# An antibody Fv against the RsbRB STAS domain, mutation by mutation

The starting design is an antibody Fv modelled on the STAS domain of the RsbT co-antagonist protein RsbRB from Bacillus subtilis. All structures and binding outcomes here are computed predictions, not laboratory measurements.

Target sequence: SSPVITLSKSTALLPLVGDIDTERAKFILENTLQACAKRRVEHLLIDLSGVVVVDTMVAHQIFKLIEALNLIGVRSTLSGIRPEIAQTAVQLGIDFSNITIKTNLAQALNYH

Starting design: VH: QITLKESGPTLVKPTQTLTLTCTVSGFLLSKSTIHWIRQPPGKALEWLGVINRRGETAYNAAFMSRLTITKDNSKNQVVLTMNNMDPVDTATYYCARFDTDNQILDYWGQGTLVTVSS VL: DIQMTQSPSSLSASVGDRVTITCKASQDIRYLLAWYQQKPGKAPKLLIYDASTLYTGVPDRFSGSGYGTDFTFTISSLQPEDIATYFCQQHSRLPDTFGQGTKLEIK

Predicted structure:
């Protein structure tokens, strides 16, 4: 599992590590939504630097999580991913304009 | 019944522009992602590019300088335009539907052979 | 770009034989590999995706395995209608890339 870590009153961190398969991604989605709703999180930082391989399937699962978070009023910032993810977002039909991406977690923490 | 069909010229002279049309039926193009792939005779398939439900595109870097993919949802058509054709571009050209959830190309057109020759 | 290398390039086998084809990726693609069958003059037909998941309607004599860079496609008992070229495809990263194919013939 990947715990949601409180950073401030309204900001939390989801540090993802290891290999993310479909079942683990489903669990992460459900657990993260529940935690963010219960704690009234307004901004979730999602860090992927610990994920072994960030490929099209991992990207798809992360984008599904972000869309679900947006529906409950939680904005997301991604860190620890490469810029070419934008091409993957096109293939998947994801609206990338509503997603903030930072090179690393330090920069994501400074993004308000 | 889900179908895709490629149409366009079968013979093109070097330096000319190729325009191919993929006509789809049995699903809503407005909610779909379509890929273009080609296969030179006796060689591996080559991915050319994709157009998603929102009309956004991504192209193989090897072709992006001369490749354009567009669509018209009302006509159920996706159009591939490739400039400055060369004999090495001789291939069978396919359009295929992308199943986003499983990330597979689940339905393919029958393909159209385009020969580039002087 | 991720290179996909298949072996063998051609294969001759008898009806009822077990047939094995391998595919190697130039970098880690996890399970994001598909296998296709292509008969002459026809579009490719998807058989297996996610390395080992059988596509709907595909006979269970077809199977796949592997993770990372090394993948195997198997026909457990070759049938006459299985004469075709088989190839793998990765979609871990764009551009999608394809193996050069293995031509399967009945001897």
């Amino acid at each position: 599992s990947s715990p949601v870590i409180t950073l401030s009153k309204s900001t939390a961190l989801l540090p993802l590590v290891g290999d993310i398969d479909t079942e683990r991604a489903k669990f992460i989605l459900e657990n993260t939504l529940q935690a963010c709703a219960k704690r009234r999180v307004e901004h979730l930082l999602i860090d992927l630097s610990g994920v072994v391989v960030v490929d099209t399937m991992v990207a798809h699962q992360i984008f599904k999580l972000i869309e679900a978070l947006n529906l409950i009023g939680v904005r997301s910032t991604l860190s620890g991913i490469r810029p070419e993810i934008a091409q993957t977002a096109v293939q998947l039909g994801i609206d990338f304009s509503n997603i903030t991406i930072k090179t690393n977690l330090a920069q994501a923490l400074n993004y308000h | 019944q889900i179908t895709l069909k490629e149409s366009g010229p079968t013979l093109v002279k070097p330096t000319q522009t190729l325009t191919l049309t993929c006509t789809v039926s049995g699903f809503l193009l407005s909610k779909s992602t379509i890929h273009w792939i080609r296969q030179p005779p006796g060689k591996a398939l080559e991915w050319l590019g994709v157009i998603n439900r929102r009309g956004e595109t991504a192209y193989n870097a090897a072709f992006m300088s001369r490749l354009t993919i567009t669509k018209d949802n009302s006509k159920n058509q996706v159009v591939l335009t490739m400039n400055n054709m060369d004999p090495v571009d001789t291939a069978t050209y396919y359009c295929a539907r992308f199943d986003t959830d499983n990330q597979i190309l689940d339905y393919w057109g029958q393909g159209t052979l385009v020969t580039v020759s002087s | 770009d991720i290179q996909m290398t298949q072996s063998p390039s051609s294969l001759s086998a008898s009806v009822g034989d077990r047939v094995t084809i391998t595919c190697k990726a130039s970098q880690d693609i996890r399970y994001l590999l598909a296998w296709y069958q292509q008969k002459p003059g026809k579009a490719p037909k998807l058989l297996i995706y996610d390395a080992s998941t059988l596509y709907t309607g595909v006979p269970d004599r077809f199977s796949g395995s592997g993770y990372g860079t090394d993948f195997t496609f198997t026909i457990s008992s070759l049938q006459p209608e299985d004469i075709a070229t088989y190839f793998c495809q990765q979609h871990s990263r764009l551009p999608d890339t394809f193996g050069q194919g293995t031509k399967l013939e009945i001897k």

HC and LC mark the antibody's heavy and light chains, each numbered sequentially. The HC sits mainly where a target helix ends in V90, Q91 and L92 and runs into a loop carrying G93 and D95. The LC covers target D55, T56 and M57 and reaches D19 and Q87. HC Q103, in CDR-H3, spans the two patches.

Each step mutates the parent sequence, meaning the best design so far, and is compared with it.

## HC T33Y and HC F98Q

What happens when HC T33Y adds a ring to CDR-H1 and HC F98Q removes one from CDR-H3?

The variant is predicted to bind far more weakly, and the parent sequence stays. In the parent, HC F98 rests against target Q91 and L92, while HC T33 grazes Q91. The variant cannot be placed reliably, so its contacts are unknown. Crowding or lost hydrophobic contact could be responsible, but neither mutation is tested alone.

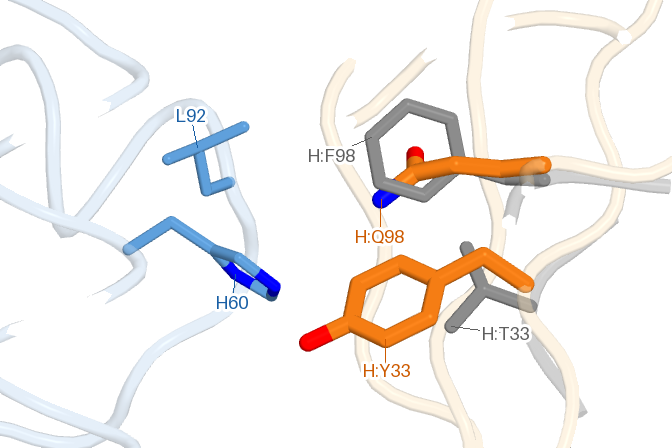
HC T33Y and HC F98Q near target H60 and L92, with the old binder overlaid on the new pose, old side chains in gray, new ones in orange and target residues in blue. In every panel, a dashed line is a polar contact in that particular model; the discussion ignores those that don't recur across predictions.

## LC Y31R

What does a positive charge do in place of this CDR-L1 tyrosine?

LC Y31R leaves predicted binding about the same and is not kept. The tyrosine only brushes target T22 and M57, whereas arginine forms a salt bridge with target E23. That pairing may do little more than repay the cost of taking the charges out of water.

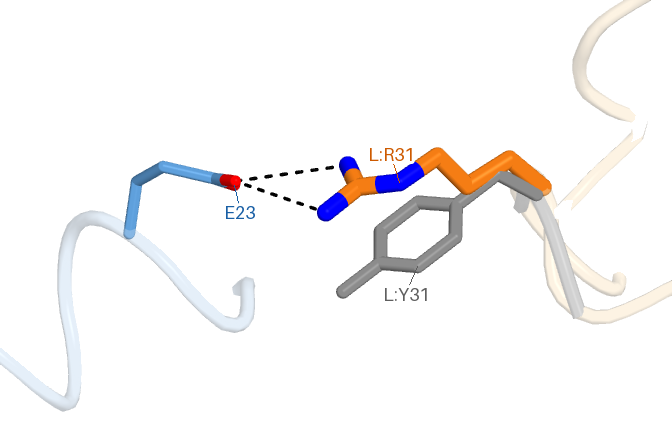
LC Y31R beside target E23, with the old binder overlaid on the new pose.

## HC T57W

How does CDR-H2 respond to a bulky tryptophan?

With HC T57W the modelled interaction gets weaker, so the mutation is dropped. Threonine and tryptophan both make only glancing contact with target V90, and the large ring finds no new surface to cover. The contacts do not explain the decline.

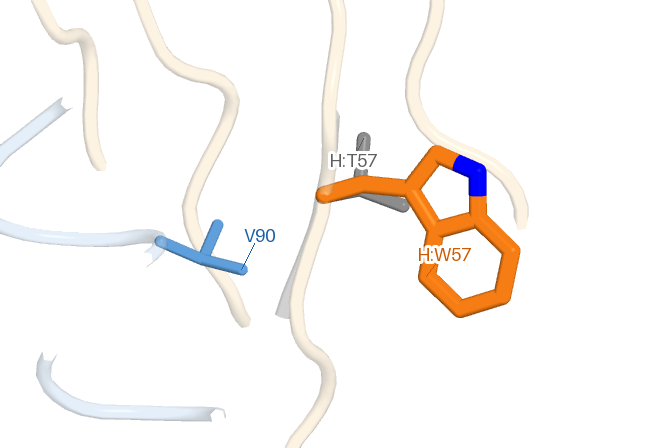
HC T57W beside target V90.

## LC S92A

What follows from removing a hydroxyl in CDR-L3?

LC S92A is predicted to bind about as well as the parent sequence, which is retained. Both serine and alanine hydrogen-bond to target T56 backbone to backbone. That bond needs no hydroxyl, which probably explains the tolerance.

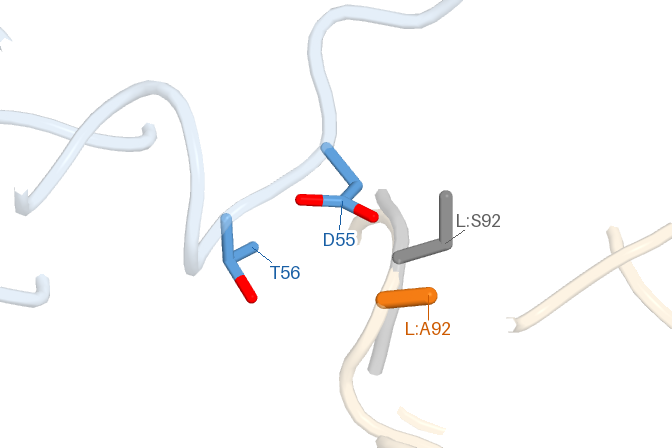
LC S92A with target D55 and T56.

## HC N52S

What if this CDR-H2 asparagine is shortened to serine?

HC N52S is disfavored by the calculation and set aside. Asparagine hydrogen-bonds to the backbone of target V90 and lies against V90 and G93. Serine still touches V90 but loses the bond and the G93 contact, and HC Q103 loses part of its contact with target T56. Serine appears too short to reach the backbone at the end of the helix.

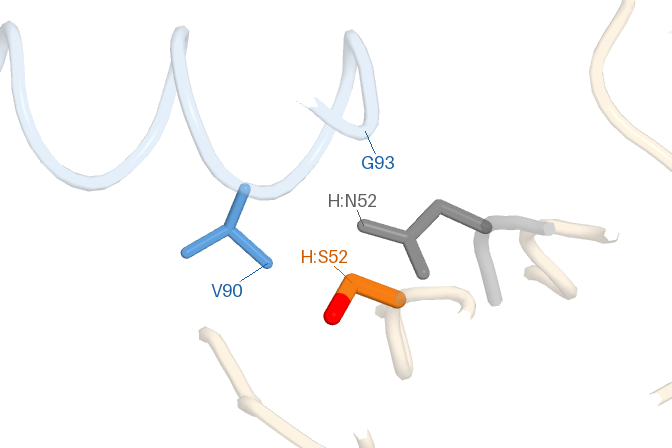
HC N52S with target V90 and G93.

## HC A58I

How does a larger, branched hydrophobic side chain fare in CDR-H2?

HC A58I is predicted to bind worse, though with some doubt, and is not carried forward. Alanine touches target V90, and isoleucine reaches Q87 as well. Contacts around target Q91 rearrange, and HC Q103 leaves target L92. These mixed changes offer no clear cause.

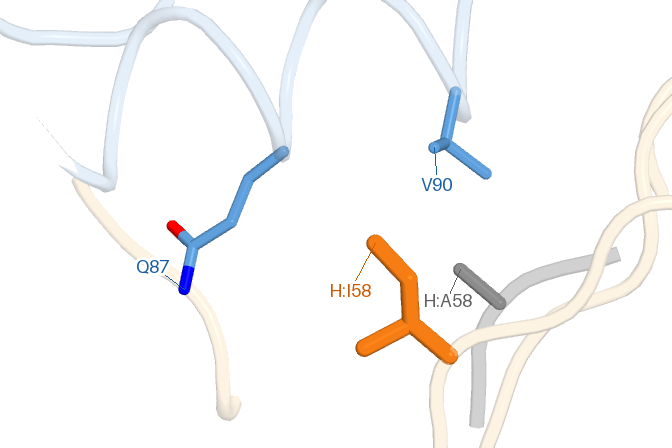
HC A58I with target Q87 and V90.

## LC R30I

What comes of exchanging a CDR-L1 arginine for isoleucine?

The modelled interaction gets much weaker with LC R30I, and the parent sequence stands. Arginine forms salt bridges with target D19 and D55 and hydrogen-bonds to the backbone of I20. The variant has no dependable pose to inspect, but an isoleucine side chain can make none of these bonds. This acidic patch seems to need a positive partner.

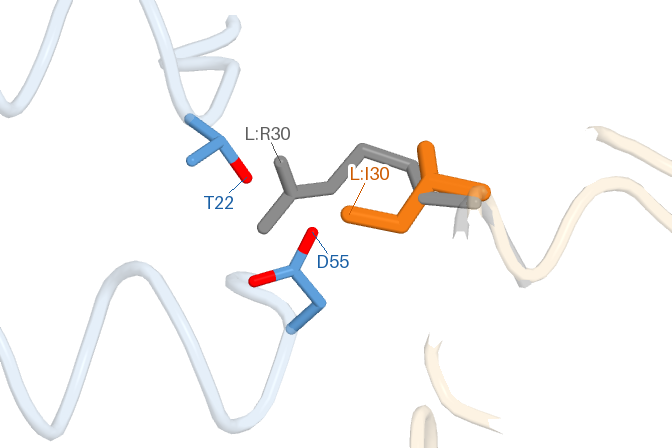
LC R30I near target T22 and D55, with the old binder overlaid on the new pose.

## LC Y31I

What does isoleucine do one position further along CDR-L1?

The calculation shows no real preference between LC Y31I and the parent sequence, so tyrosine stays. Its faint contacts with target T22 and M57 disappear, and isoleucine finds no lasting partner. Since arginine is also neutral here, this side chain probably contributes little.

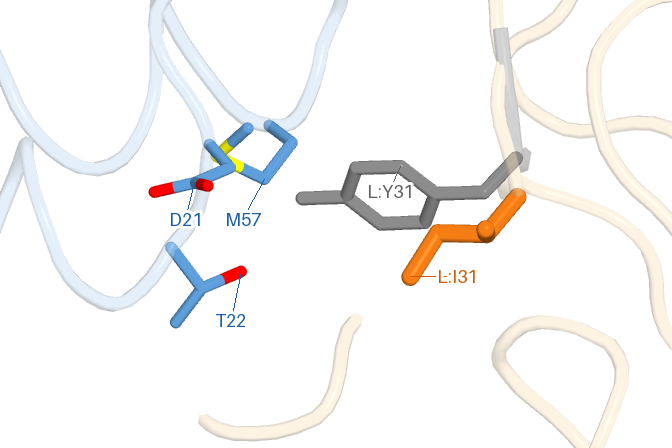
LC Y31I with target D21, T22 and M57.

## HC R53N

What happens when a long, charged CDR-H2 residue becomes short and neutral?

HC R53N is predicted to bind more tightly and enters the parent sequence. Arginine lies against target G93 and hydrogen-bonds to its backbone, while asparagine hardly reaches it. Elsewhere, HC H35 gains a hydrogen bond to target Q91, and the HC Y59 backbone gains one to target Q87.

Both bonds also appear with the disfavored HC T57W, so they cannot by themselves explain the gain. Possibly, holding a flexible, charged arginine here costs more than its contacts return.

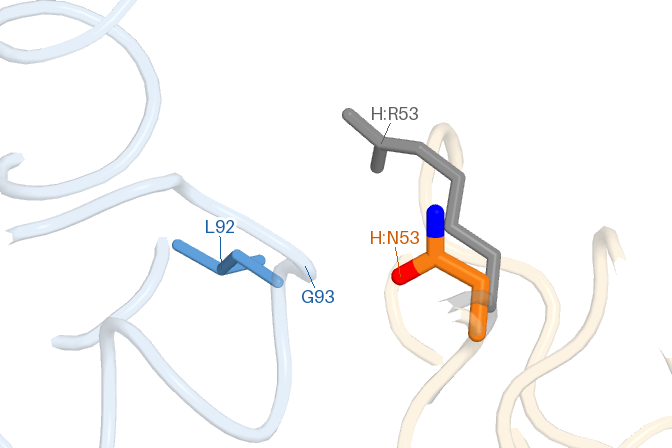
HC R53N with target L92 and G93.

## HC Q103M

How does methionine compare with glutamine in CDR-H3?

HC Q103M is slightly favored by the calculation and is carried forward with HC R53N. In the parent sequence, glutamine hydrogen-bonds to target T56 and H60 and touches T56, M57 and L92. Methionine gives up the bonds and rests against T56 and M57, while LC L94 gains contact with target T88. A nonpolar chain of similar length may suit this partly hydrophobic surface because it is easier to bury than an amide.

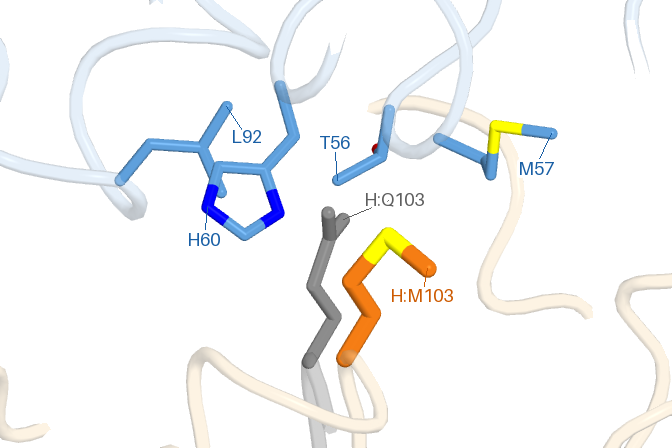
HC Q103M among target T56, M57, H60 and L92.

## HC F98L and LC H91Y

What results from pairing HC F98L in CDR-H3 with LC H91Y in CDR-L3?

The pair is predicted to bind better, and both mutations join the parent sequence. HC L98 keeps the phenylalanine's contact with target Q91. LC H91 only skims target T56 in the parent, whereas LC Y91 hydrogen-bonds to it through its own backbone. HC T100 and HC M103 also gain contacts with target H60, although HC V50 and HC A58 lose contacts with the Q91 helix. The loops may settle more comfortably together, but the credit cannot be assigned to either mutation.

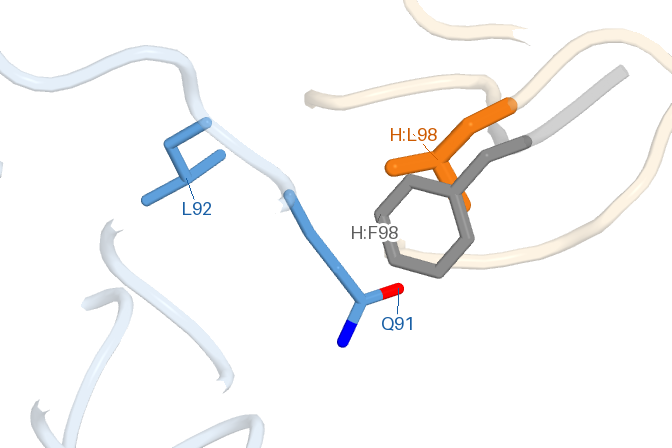
HC F98L with target Q91 and L92.

## LC R30K and LC L94T

What if LC R30K conserves a charge in CDR-L1 while LC L94T makes CDR-L3 more polar?

This variant is predicted to bind more weakly, and neither mutation is kept. Lysine preserves the salt bridge with target D55 and also touches M57. Leucine lies along target Q87 and Q91, with a backbone hydrogen bond to Q87, and threonine trades all this for a hydrogen bond to Q91. HC T33 also loses its hold on target Q91. Poorer coverage of the helix is a plausible cause, though the lysine may contribute.

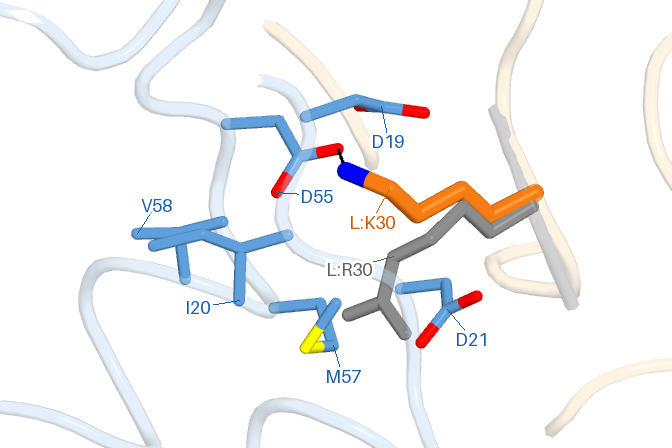
LC R30K near target D19, D21, D55 and M57, with the old binder overlaid on the new pose.

## HC T33Y and HC N53T

How does the design respond to HC T33Y in CDR-H1 together with HC N53T in CDR-H2?

The calculation strongly disfavors this step, leaving the parent sequence unchanged. HC T33 sits against target Q91 and hydrogen-bonds to its backbone, while tyrosine only grazes target H60, L92 and I94. HC T53 loses the asparagine's light contact with target L92 and G93. The antibody shifts, breaking the hydrogen bonds from HC H35 to target Q91 and from HC N52 to target V90.

Both steps containing HC T33Y fare very poorly, suggesting that the ring is too large here, but neither isolates it.

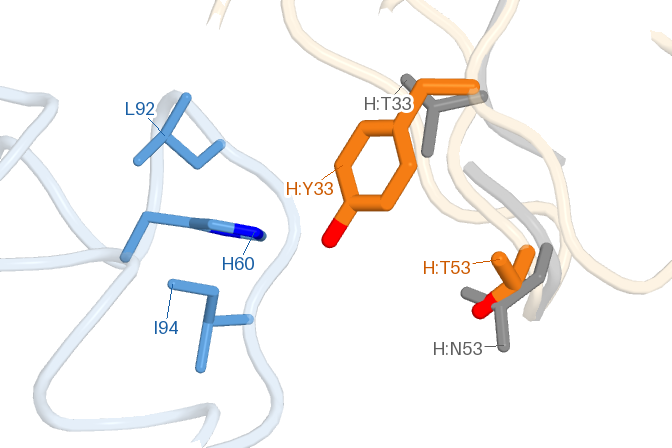
HC T33Y and HC N53T near target H60, L92 and I94, with the old binder overlaid on the new pose.

## LC S92L

What does leucine do in place of the CDR-L3 serine?

LC S92L is predicted to bind far worse and is discarded. The backbone hydrogen bonds to target T56 survive, and leucine adds contact with target D55, but HC M103 loses touch with target T56 and H60. Alanine is tolerated in an earlier parent sequence, so bulk is a likelier problem than the missing hydroxyl. Leucine may displace neighboring loops or shield the charged D55 from water.

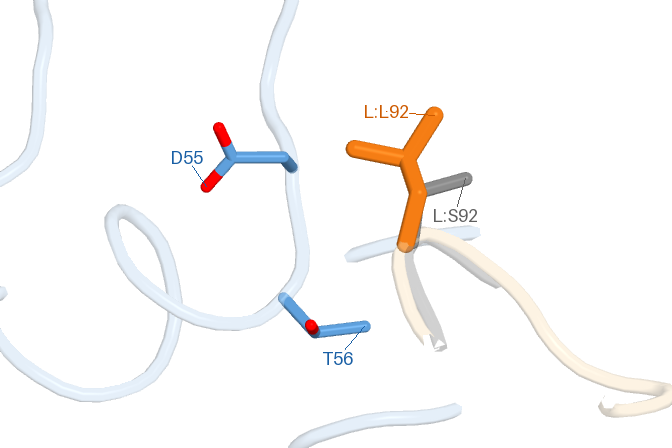
LC S92L with target D55 and T56.

## LC R93K and LC L94T

What happens when the CDR-L3 mutations LC R93K and LC L94T come together?

The modelled interaction gets far weaker, so the parent sequence is retained. LC R93 lies against target E84 and forms a salt bridge with it, whereas lysine loses E84 and merely brushes target T56. LC T94 touches target Q87 and hydrogen-bonds to Q91, but lacks the leucine's backbone bond to Q87. The lost salt bridge may compound a cost from LC L94T, although their effects cannot be separated.

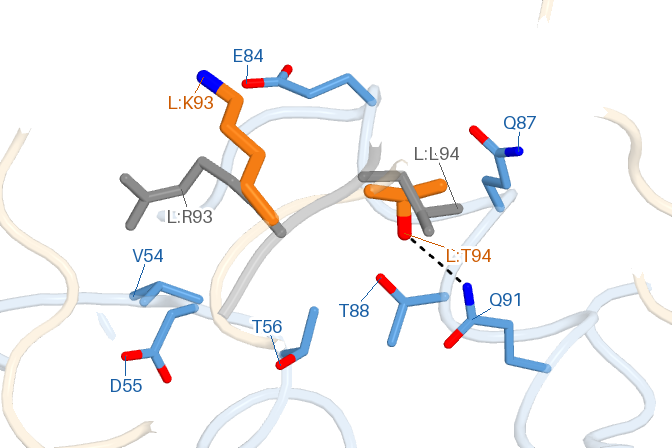
LC R93K and LC L94T with target residues including T56, E84, Q87 and Q91.

## The resulting design

Which sequence comes out ahead?

The best of the series carries HC R53N, HC F98L, HC Q103M and LC H91Y. It is predicted to bind far more tightly than the starting design, and its interface is modelled with confidence.

Final design: VH: QITLKESGPTLVKPTQTLTLTCTVSGFLLSKSTIHWIRQPPGKALEWLGVINNRGETAYNAAFMSRLTITKDNSKNQVVLTMNNMDPVDTATYYCARLDTDNMILDYWGQGTLVTVSS VL: DIQMTQSPSSLSASVGDRVTITCKASQDIRYLLAWYQQKPGKAPKLLIYDASTLYTGVPDRFSGSGYGTDFTFTISSLQPEDIATYFCQQYSRLPDTFGQGTKLEIK

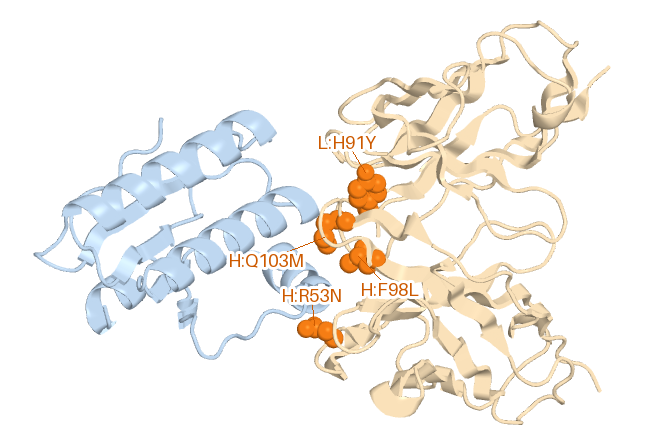
The whole final complex, with the target in pale blue, the binder in pale orange and side chains that differ from the start as orange spheres.

## What does this target want from a binder?

Around target V90 to G93, the predictions favor compact polar side chains that can reach hydrogen-bond partners: HC T33 and HC H35 at Q91, and HC N52 at the V90 backbone. Asparagine is preferred to arginine at HC 53. Medium-sized hydrophobic residues supply much of the close contact, with HC L98 and LC L94 against target Q91 and HC M103 stretching from target T56, M57 and H60 to L92.

For the surrounding acidic residues, the favored design uses arginines: LC R30 at target D55, LC R93 at E84 and HC R54 at D95, although HC R54 is never varied. Target T56 is held by the backbone of LC Y91 and LC S92, and the calculation favors a small side chain at LC 92. LC 31 tolerates both replacements tried.

The predictions argue against isoleucine at LC 30, a shorter side chain at HC 52, and bulk at LC 92, HC 57 and probably HC 58. HC T33Y and LC L94T are also suspect, though seen only in paired mutations. An added contact does not by itself mean tighter predicted binding, so each mutation is best judged across the whole interface.